A tryptophan on a loop, flanked by helices rich in phenylalanine and leucine, was the most distinctive residue of this site. It belonged to the target, a MarR family winged helix-turn-helix transcriptional regulator from Alicyclobacillus. The binder was a 64-residue minibinder with three helices. Every structure and binding outcome described here was predicted by computer, and none was measured.

Target sequence: MFEDKDQTPAHKLFQSFMRFRRVHWLGPRASGRKPSDIRVLFVIRRGEKHHASGYKVSEISELLHVAVPTVTQLIKGLEASGYVERRVDESDKRVTRVRLTEKGQAEIVKARSETLQSLNGLVEYLGAEQSEQLAHLLAQVCQYYQGSEERLMSGEEHR

Starting design: DDDDEEDERILDLGEALILFDALANGGKMTEEVELGIDIIAEASKDPEEARRFLKSFFRSFFSQ

Co-folded model of the target and the binder:
Amino acid sequence: MFEDKDQTPAHKLFQSFMRFRRVHWLGPRASGRKPSDIRVLFVIRRGEKHHASGYKVSEISELLHVAVPTVTQLIKGLEASGYVERRVDESDKRVTRVRLTEKGQAEIVKARSETLQSLNGLVEYLGAEQSEQLAHLLAQVCQYYQGSEERLMSGEEHR
Amino acid sequence: DDDDEEDERILDLGEALILFDALANGGKMTEEVELGIDIIAEASKDPEEARRFLKSFFRSFFSQ
């Protein structure tokens, strides 16, 4: 009757998945700001790496998969709070591009620092050896599910 | 040297946790997951490759 117990490896894995879904592991969020606001700042910073004057609003809209009017509202709010600034495009004065201010850049640095500190705290808690094993096992889980999709599409077993 | 090794360990764990979090939520790309991707990818040696890699896994699960 030991086989009637719900303690199989599959049940333990399922329970672990369900517990993890309830945990906010990314550490303290930067000063209580919405993730969407911080995420927009990261996209704007990426634009500065690809174009000296930053991305156009339309390019930010495409990257975020959010309609242009919604992005425009987000940017207006961020600009009013001092995180971003809008600049006229060099080659087309009717086009506006978006860049970070010093305050916006500082917010990204803080969000990154808080997240890396949270991960470092987890490594200290688990120890280096178990942290590496955990990362490896989680990666294998993801490969398994992606590999299952590839095997299905590749048709190695034609039945 | 030691700092490089520890940084890679932290980033590897972060990438794995992001992927696992998405898996545990049915492959859903929450704004928190997307923020995590941006943070971890920008700390990587090749941010654009890391971002593309992480998002391709999520696309697999999201398309159910």

The binder's first helix lay against the target's Trp25, Phe20 and Leu138, while its second ran past Pro35, Arg39 and Phe42. Each mutant was built on the current lead, initially the starting design, and compared with it.

## Mutant 1: I18W

I18W scored far below the current lead. The binder's Ile18, on helix 1, had rested against the target's Trp25, and the mutant had no reliable docking position. A second large indole ring may have been too bulky for a space that suited a compact, branched side chain.

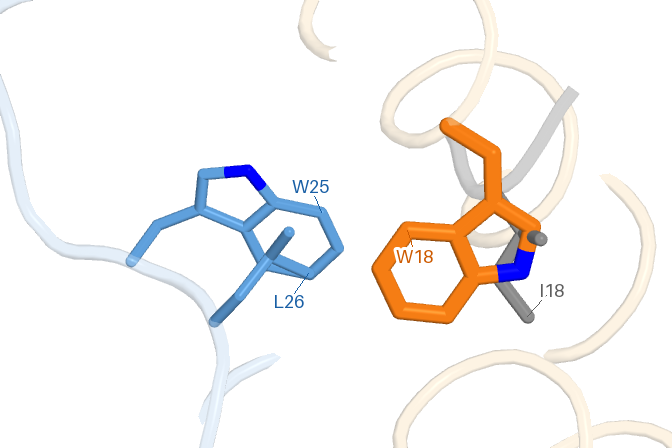
I18W beside Trp25 and Leu26, with the old side chain in gray, the new one in orange and target residues in blue. The close-ups each come from a single predicted structure, whose polar contacts are dashed; the text follows the consensus of the predictions, so the two can differ.

## Mutant 2: I39W

With I39W, the design fell far below the lead. Ile39, on binder helix 2, had nestled among the target's Phe42, Arg112 and Thr115. No convincing complex emerged with tryptophan, which suggested that this hollow required a particular shape as well as nonpolar surface.

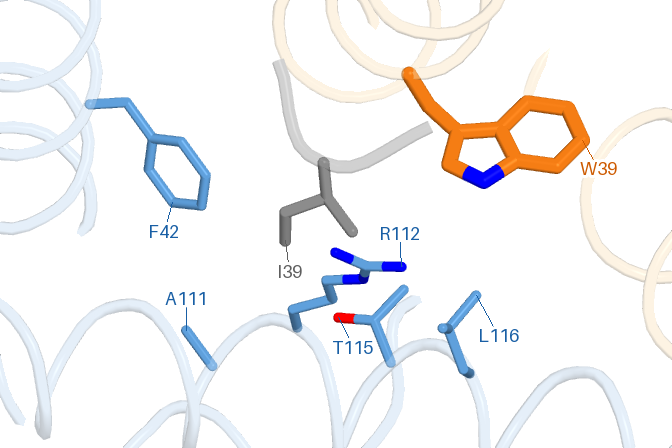
I39W laid onto the earlier pose, near the target's Phe42, Arg112 and Thr115.

## Mutant 3: I39S and F57M

The pair I39S and F57M also scored far below the lead. Serine removed most of the carbon that had met the target's Phe42, while methionine replaced the helix 3 ring that had touched Gln146. The binder's placement became uncertain. An underfilled hollow was a plausible cause, although the two replacements could not be separated.

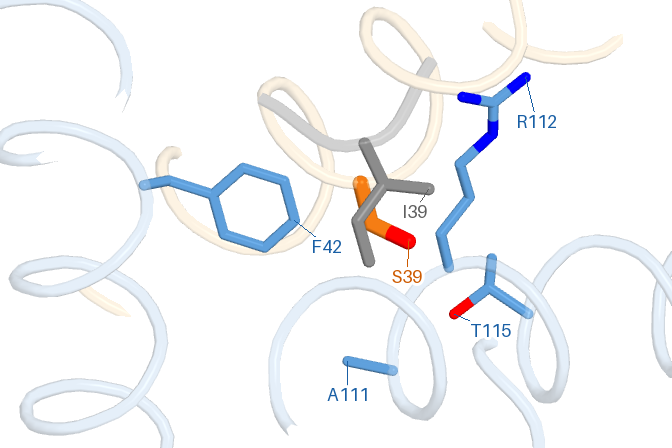
I39S superimposed on the earlier pose, with the target's Phe42, Ala111, Arg112 and Thr115.

## Mutant 4: L17M and E48R

Combining L17M with E48R put the mutant far below the lead, without a trustworthy pose. Leu17, on helix 1, had sat among the target's Phe20, Trp25 and Leu138, where flexible methionine might have fitted less snugly. Glu48, on helix 3, had only grazed the target's Arg46, but arginine there would have brought like charges together. Either could have contributed.

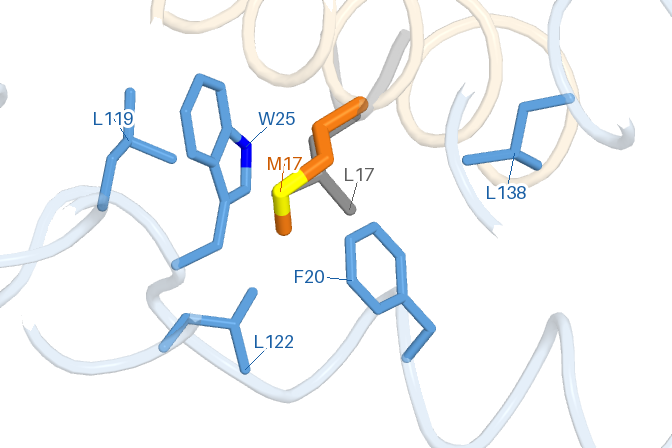
L17M among the target's Phe20, Trp25, Leu119, Leu122 and Leu138.

## Mutant 5: R9L

R9L scored far below the lead. Arg9, on binder helix 1, had lain against the target's Ala128 and Glu132 and formed a salt bridge with the latter. Leucine could offer nonpolar contact but no charge, so the loss of that pairing probably explained why no dependable binding mode remained.

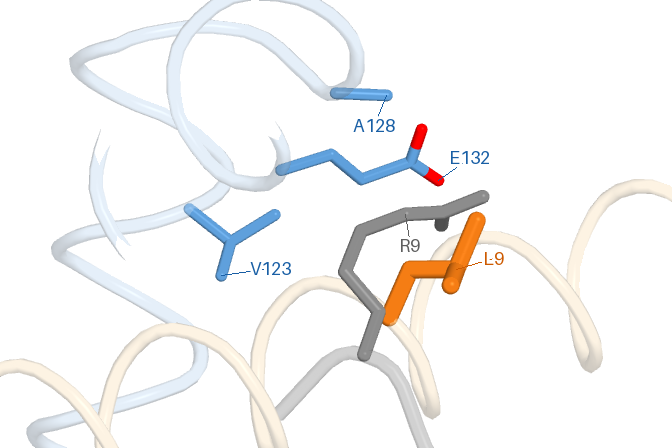
R9L laid onto the earlier pose, beside the target's Val123, Ala128 and Glu132.

## Mutant 6: A16M and E32T

A score far below the lead followed A16M with E32T. Ala16, on helix 1, had fitted against the target's Ala135 and Leu138, and Glu32, on helix 2, had touched Pro35. The mutant could not be placed reliably. Alanine often lets helices approach closely, so methionine may have wedged them apart, though threonine's poorer fit to a helix could also have mattered.

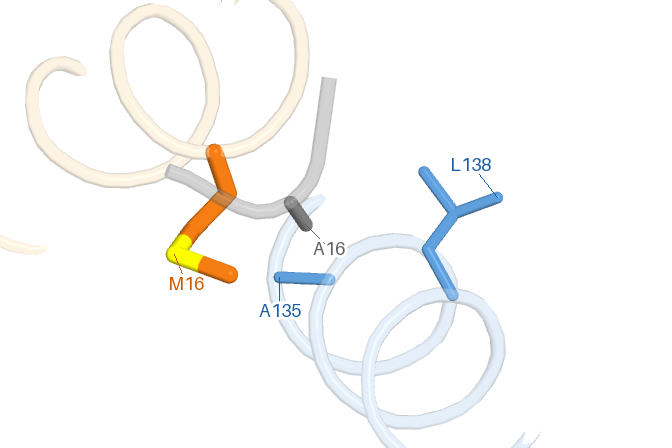
A16M overlaid on the earlier pose, facing the target's Ala135 and Leu138.

## Mutant 7: E31D

E31D scored about level with the lead. The shorter acid on helix 2 kept its contact with the target's Ser36 and added a salt bridge to Arg39. Exposed salt bridges compete with water, which may explain why this one brought no evident gain. The replacement was not kept.

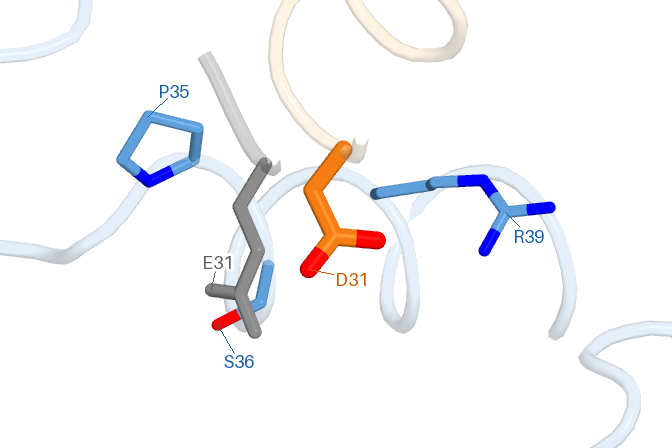
E31D near the target's Pro35, Ser36 and Arg39.

## Mutant 8: L19I and F20V

Together, L19I and F20V scored below the lead and left the docking in doubt. On helix 1, Leu19 had only brushed the target's Cys142, whereas the binder's Phe20 had joined the target's Phe17, Phe20 and Leu138. Losing that ring seemed the likelier cause, but both new residues were beta-branched and might have weakened the helix.

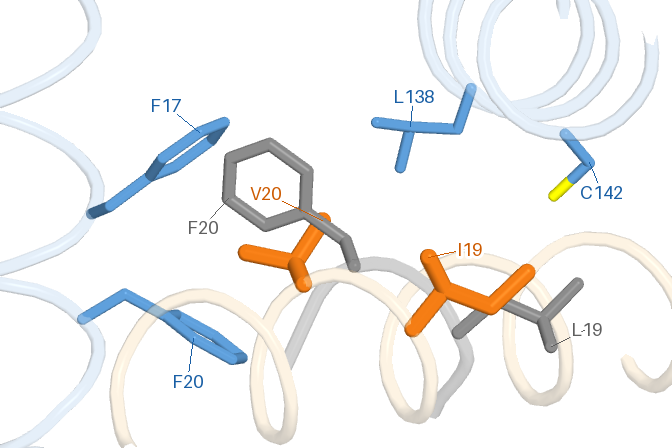
F20V and L19I, with the target's Phe17, Phe20, Leu138 and Cys142.

## Mutant 9: E31L and E42Q

The mutant carrying E31L and E42Q landed far below the lead. On helix 2, Glu31 had touched the target's Ser36, and Glu42 had leaned on Phe42 while pairing with Arg45. No well-defined complex was predicted. Removing two acids opposite a basic surface was a reasonable explanation, with neither replacement tested alone.

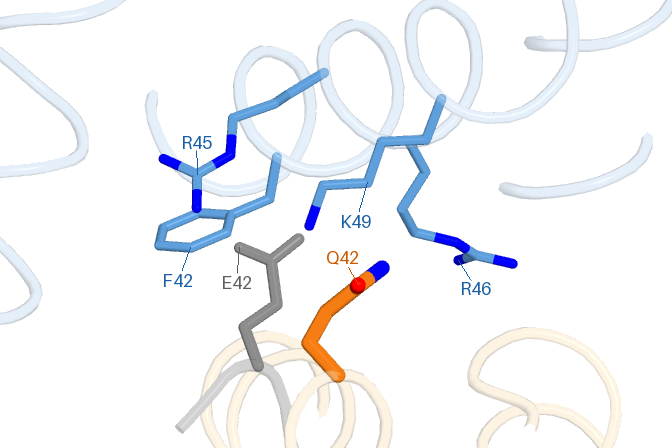
E42Q laid onto the earlier pose, near the target's Phe42, Arg45, Arg46 and Lys49.

## Mutant 10: F57Y

F57Y scored above the lead and was carried forward. Phe57, on binder helix 3, had touched the target's Gln146. Tyrosine preserved the ring and added a hydroxyl, yet made no consistent target contact in this model, so the contacts did not explain the gain.

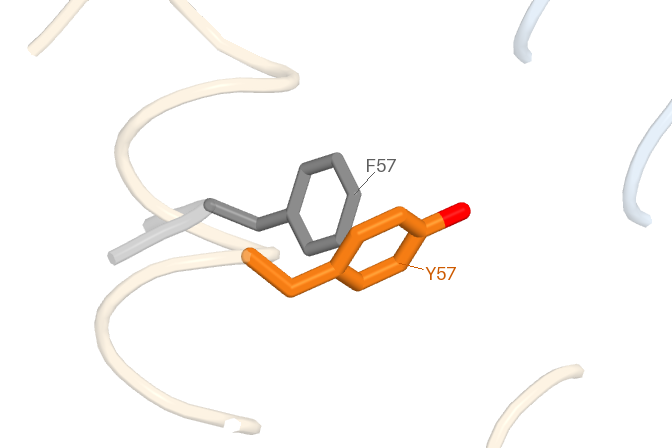
F57Y with the old binder laid onto the new pose, and no target residue close enough to draw.

## Mutant 11: E42Y and R51S

E42Y with R51S scored far below the new lead, and its pose was unresolved. Serine removed the binder's Arg51 from an awkward spot on helix 3 beside the target's Arg46. Tyrosine, however, took away the acid that had paired with Arg45. Both mutants lacking Glu42 had now fared badly, hinting that its charge mattered, although each carried a second replacement.

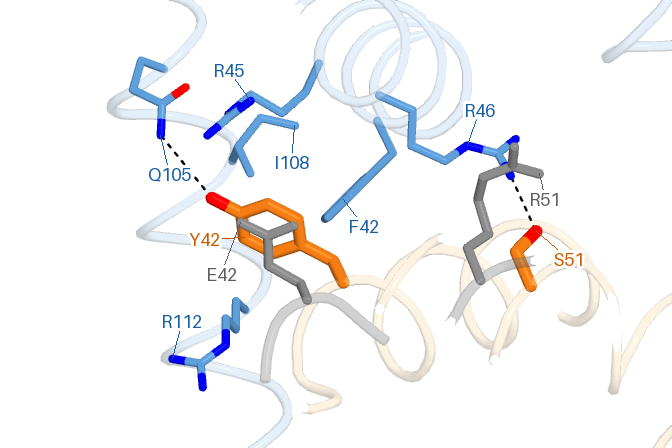
E42Y and R51S, with target residues including Phe42, Arg45, Arg46 and Arg112.

## Mutant 12: D7L and E15R

D7L and E15R lifted the score above the lead, and both were kept. Neither helix 1 position held a lasting target contact before or after, and the binder's Leu35 and Ile39 lost touch with the target's Pro28. The contacts therefore offered no explanation. A more stable helix or a less negative binder was possible, but neither replacement could be credited separately.

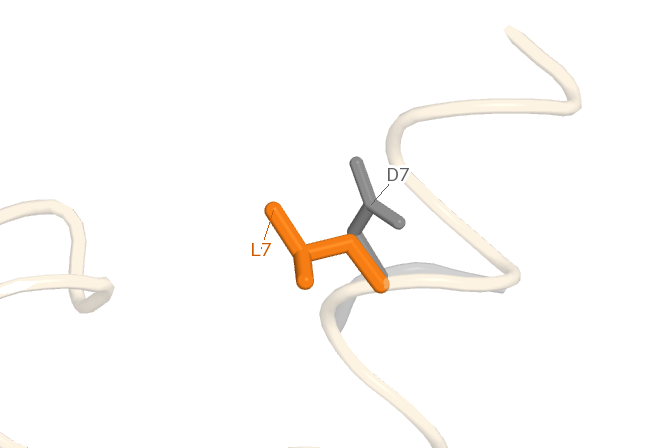
D7L, with no target residue near enough to be shown.

## Mutant 13: D12S

D12S left the score essentially unchanged and was set aside. Aspartate and serine alike only skimmed the target's Ala135 from helix 1, while the binder's Phe61 lost contact with Tyr145. This marginal position apparently did not need its charge.

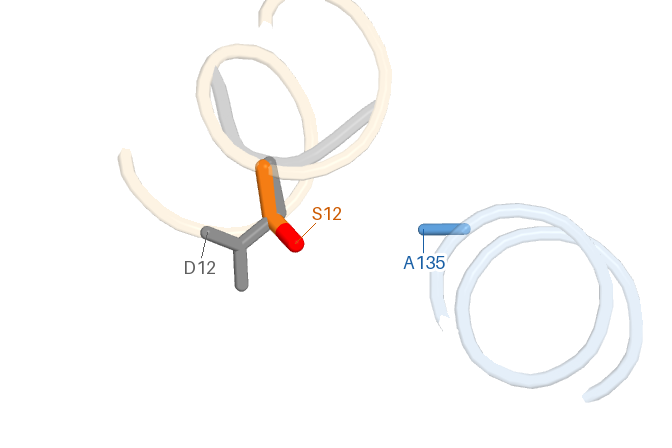
D12S next to the target's Ala135.

## Mutant 14: V33I

V33I scored above the current lead and took its place. Val33, on helix 2, had lightly touched the target's Leu26, and isoleucine reached Trp25 as well. The binder's Asp38 shifted from the target's Phe42 to Arg39, and Phe61 left Tyr145. The extra carbon may have improved the fit against the loop, though its contacts remained faint.

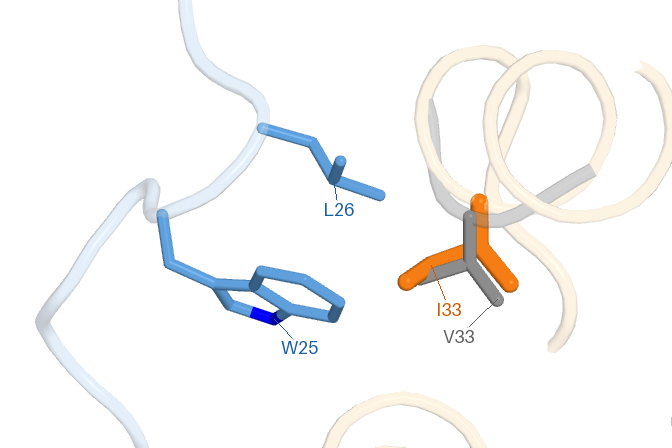
V33I beside the target's Trp25 and Leu26.

## Mutant 15: L19A

L19A scored on a par with the lead and was not adopted. Alanine on helix 1 still met the target's Cys142, as leucine had in the lead. Elsewhere, the binder's Asp38 stopped resting on Arg39, and Tyr57 lost a hydrogen bond to Gln146 that the lead now showed. A large side chain seemed unnecessary at position 19.

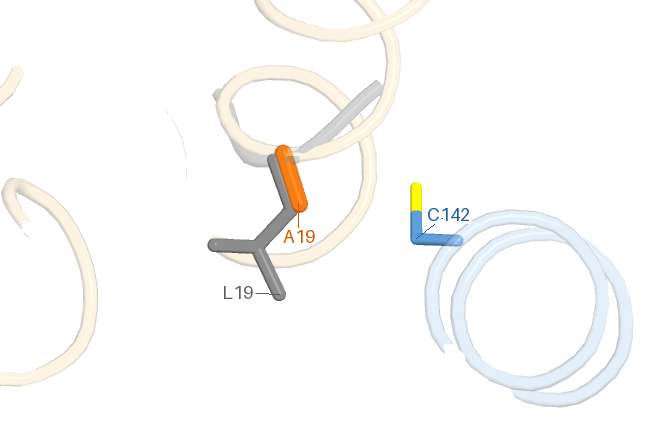
L19A against the target's Cys142.

## Mutant 16: Y57E

With Y57E, the score dropped below the lead. The binder's Tyr57 had lain against the target's Gln146 and hydrogen-bonded to it, whereas glutamate made no stable contact. A few contacts appeared elsewhere, but the binder's Asp21 lost its hydrogen bond to Trp25 and Asp38 its salt bridge to Arg39. The aromatic ring may have helped hold the binder in position.

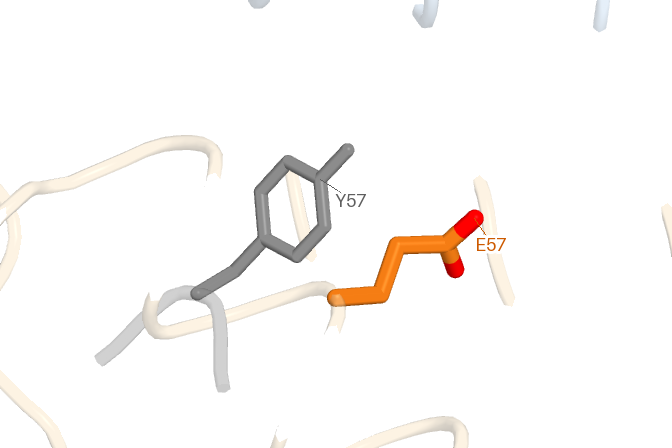
Y57E with the old binder laid onto the new pose, and no target residue within drawing range.

## Mutant 17: D21Y and I39Q

D21Y plus I39Q came in far below the lead. On helix 1, Tyr21 exchanged a hydrogen bond to the target's Trp25 for packing against Phe20, Arg21 and Trp25. Gln39 retained only Phe42, giving up Ala111, Arg112 and Thr115, and the binder's Leu35 lost Phe42. Polar glutamine probably suited the hollow poorly, consistent with the other mutants at position 39, but D21Y may have shared responsibility.

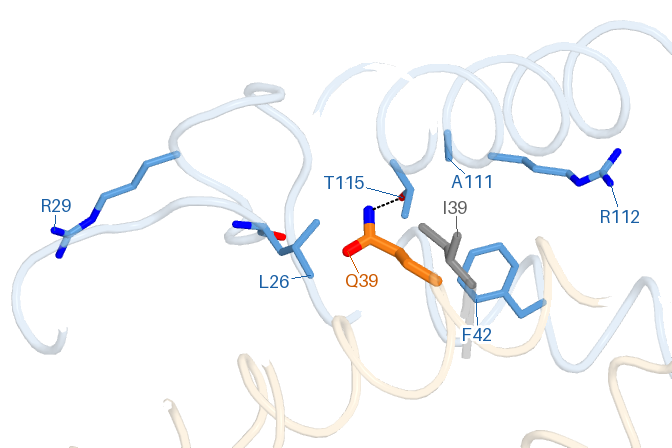
I39Q, with target residues including Phe42, Ala111, Arg112 and Thr115.

## Mutant 18: A43W

A43W scored far below the lead. Ala43, on helix 2, had scarcely reached the target's Arg112, while tryptophan pressed against both Arg112 and Leu116. Meanwhile the binder's Ile40 came away from Leu119, and Asp38 no longer rested on Arg39. The ring seemed to have gained its own contacts by displacing the helix.

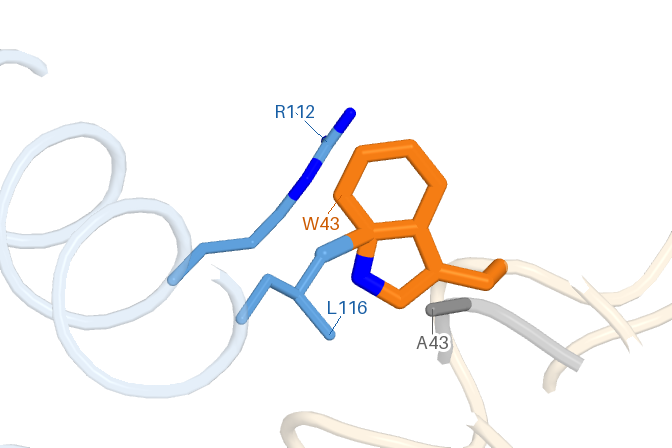
A43W against the target's Arg112 and Leu116.

## Mutant 19: E32D and L35Y

The helix 2 replacements E32D and L35Y scored far below the lead. Asp32 only brushed the target's Pro35, on which glutamate had rested. Tyr35 kept Pro35 and Ile38 but traded Arg29 and Phe42 for Gly27 and Pro28, and the binder's Ile40 lost Leu119. The larger ring may have unseated the helix, although the shorter acid could also have contributed.

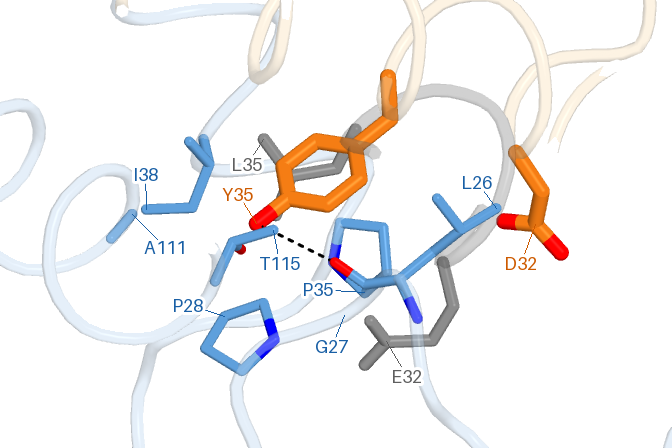
L35Y and E32D, with target residues including Gly27, Pro28, Pro35 and Ile38.

## What the target asked of a binder

The best design overall was mutant 14, which carried D7L, E15R, V33I and F57Y. It scored far above the starting design, and its interface was predicted with confidence.

Final design: DDDDEELERILDLGRALILFDALANGGKMTEEIELGIDIIAEASKDPEEARRFLKSYFRSFFSQ

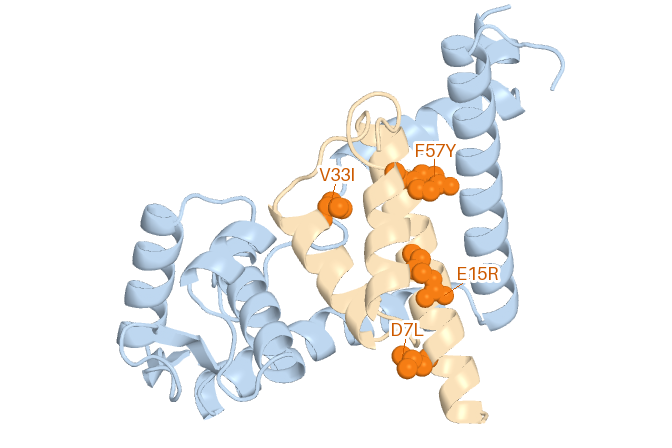
The final complex, with the target in pale blue, the binder in pale orange and side chains that differ from the start as orange spheres.

The predictions favored a closely fitted nonpolar face on binder helix 1. Ile10, Leu13, Ala16, Leu17, Ile18 and Phe20 covered the target's leucine-rich surface and its aromatic cluster of Phe17, Phe20 and Trp25. On helix 2, they favored medium-sized aliphatic residues, with Leu35 and Ile39 against the target's Phe42 and Ile33 near its loop, and a small residue at position 43. Tyrosine was the preferred residue of those tried at binder position 57.

Around this core, the models favored complementary charges. The binder's Arg9 paired with the target's Glu132, Glu34 and Asp38 with Arg39, and Glu42 with Arg45 and Lys49. Of these, only Arg9 was tested alone. Binder positions 12, 19 and 31 tolerated the smaller residues serine, alanine and aspartate, respectively.

The predictions argued against tryptophan at binder positions 18, 39 and 43, and against removing the charge at position 9. Less directly, through double mutants, they disfavored polar residues at 39, loss of the ring at 20 and loss of the acid at 42. Preserving the fit of the helices appeared to matter more for predicted binding than adding contacts.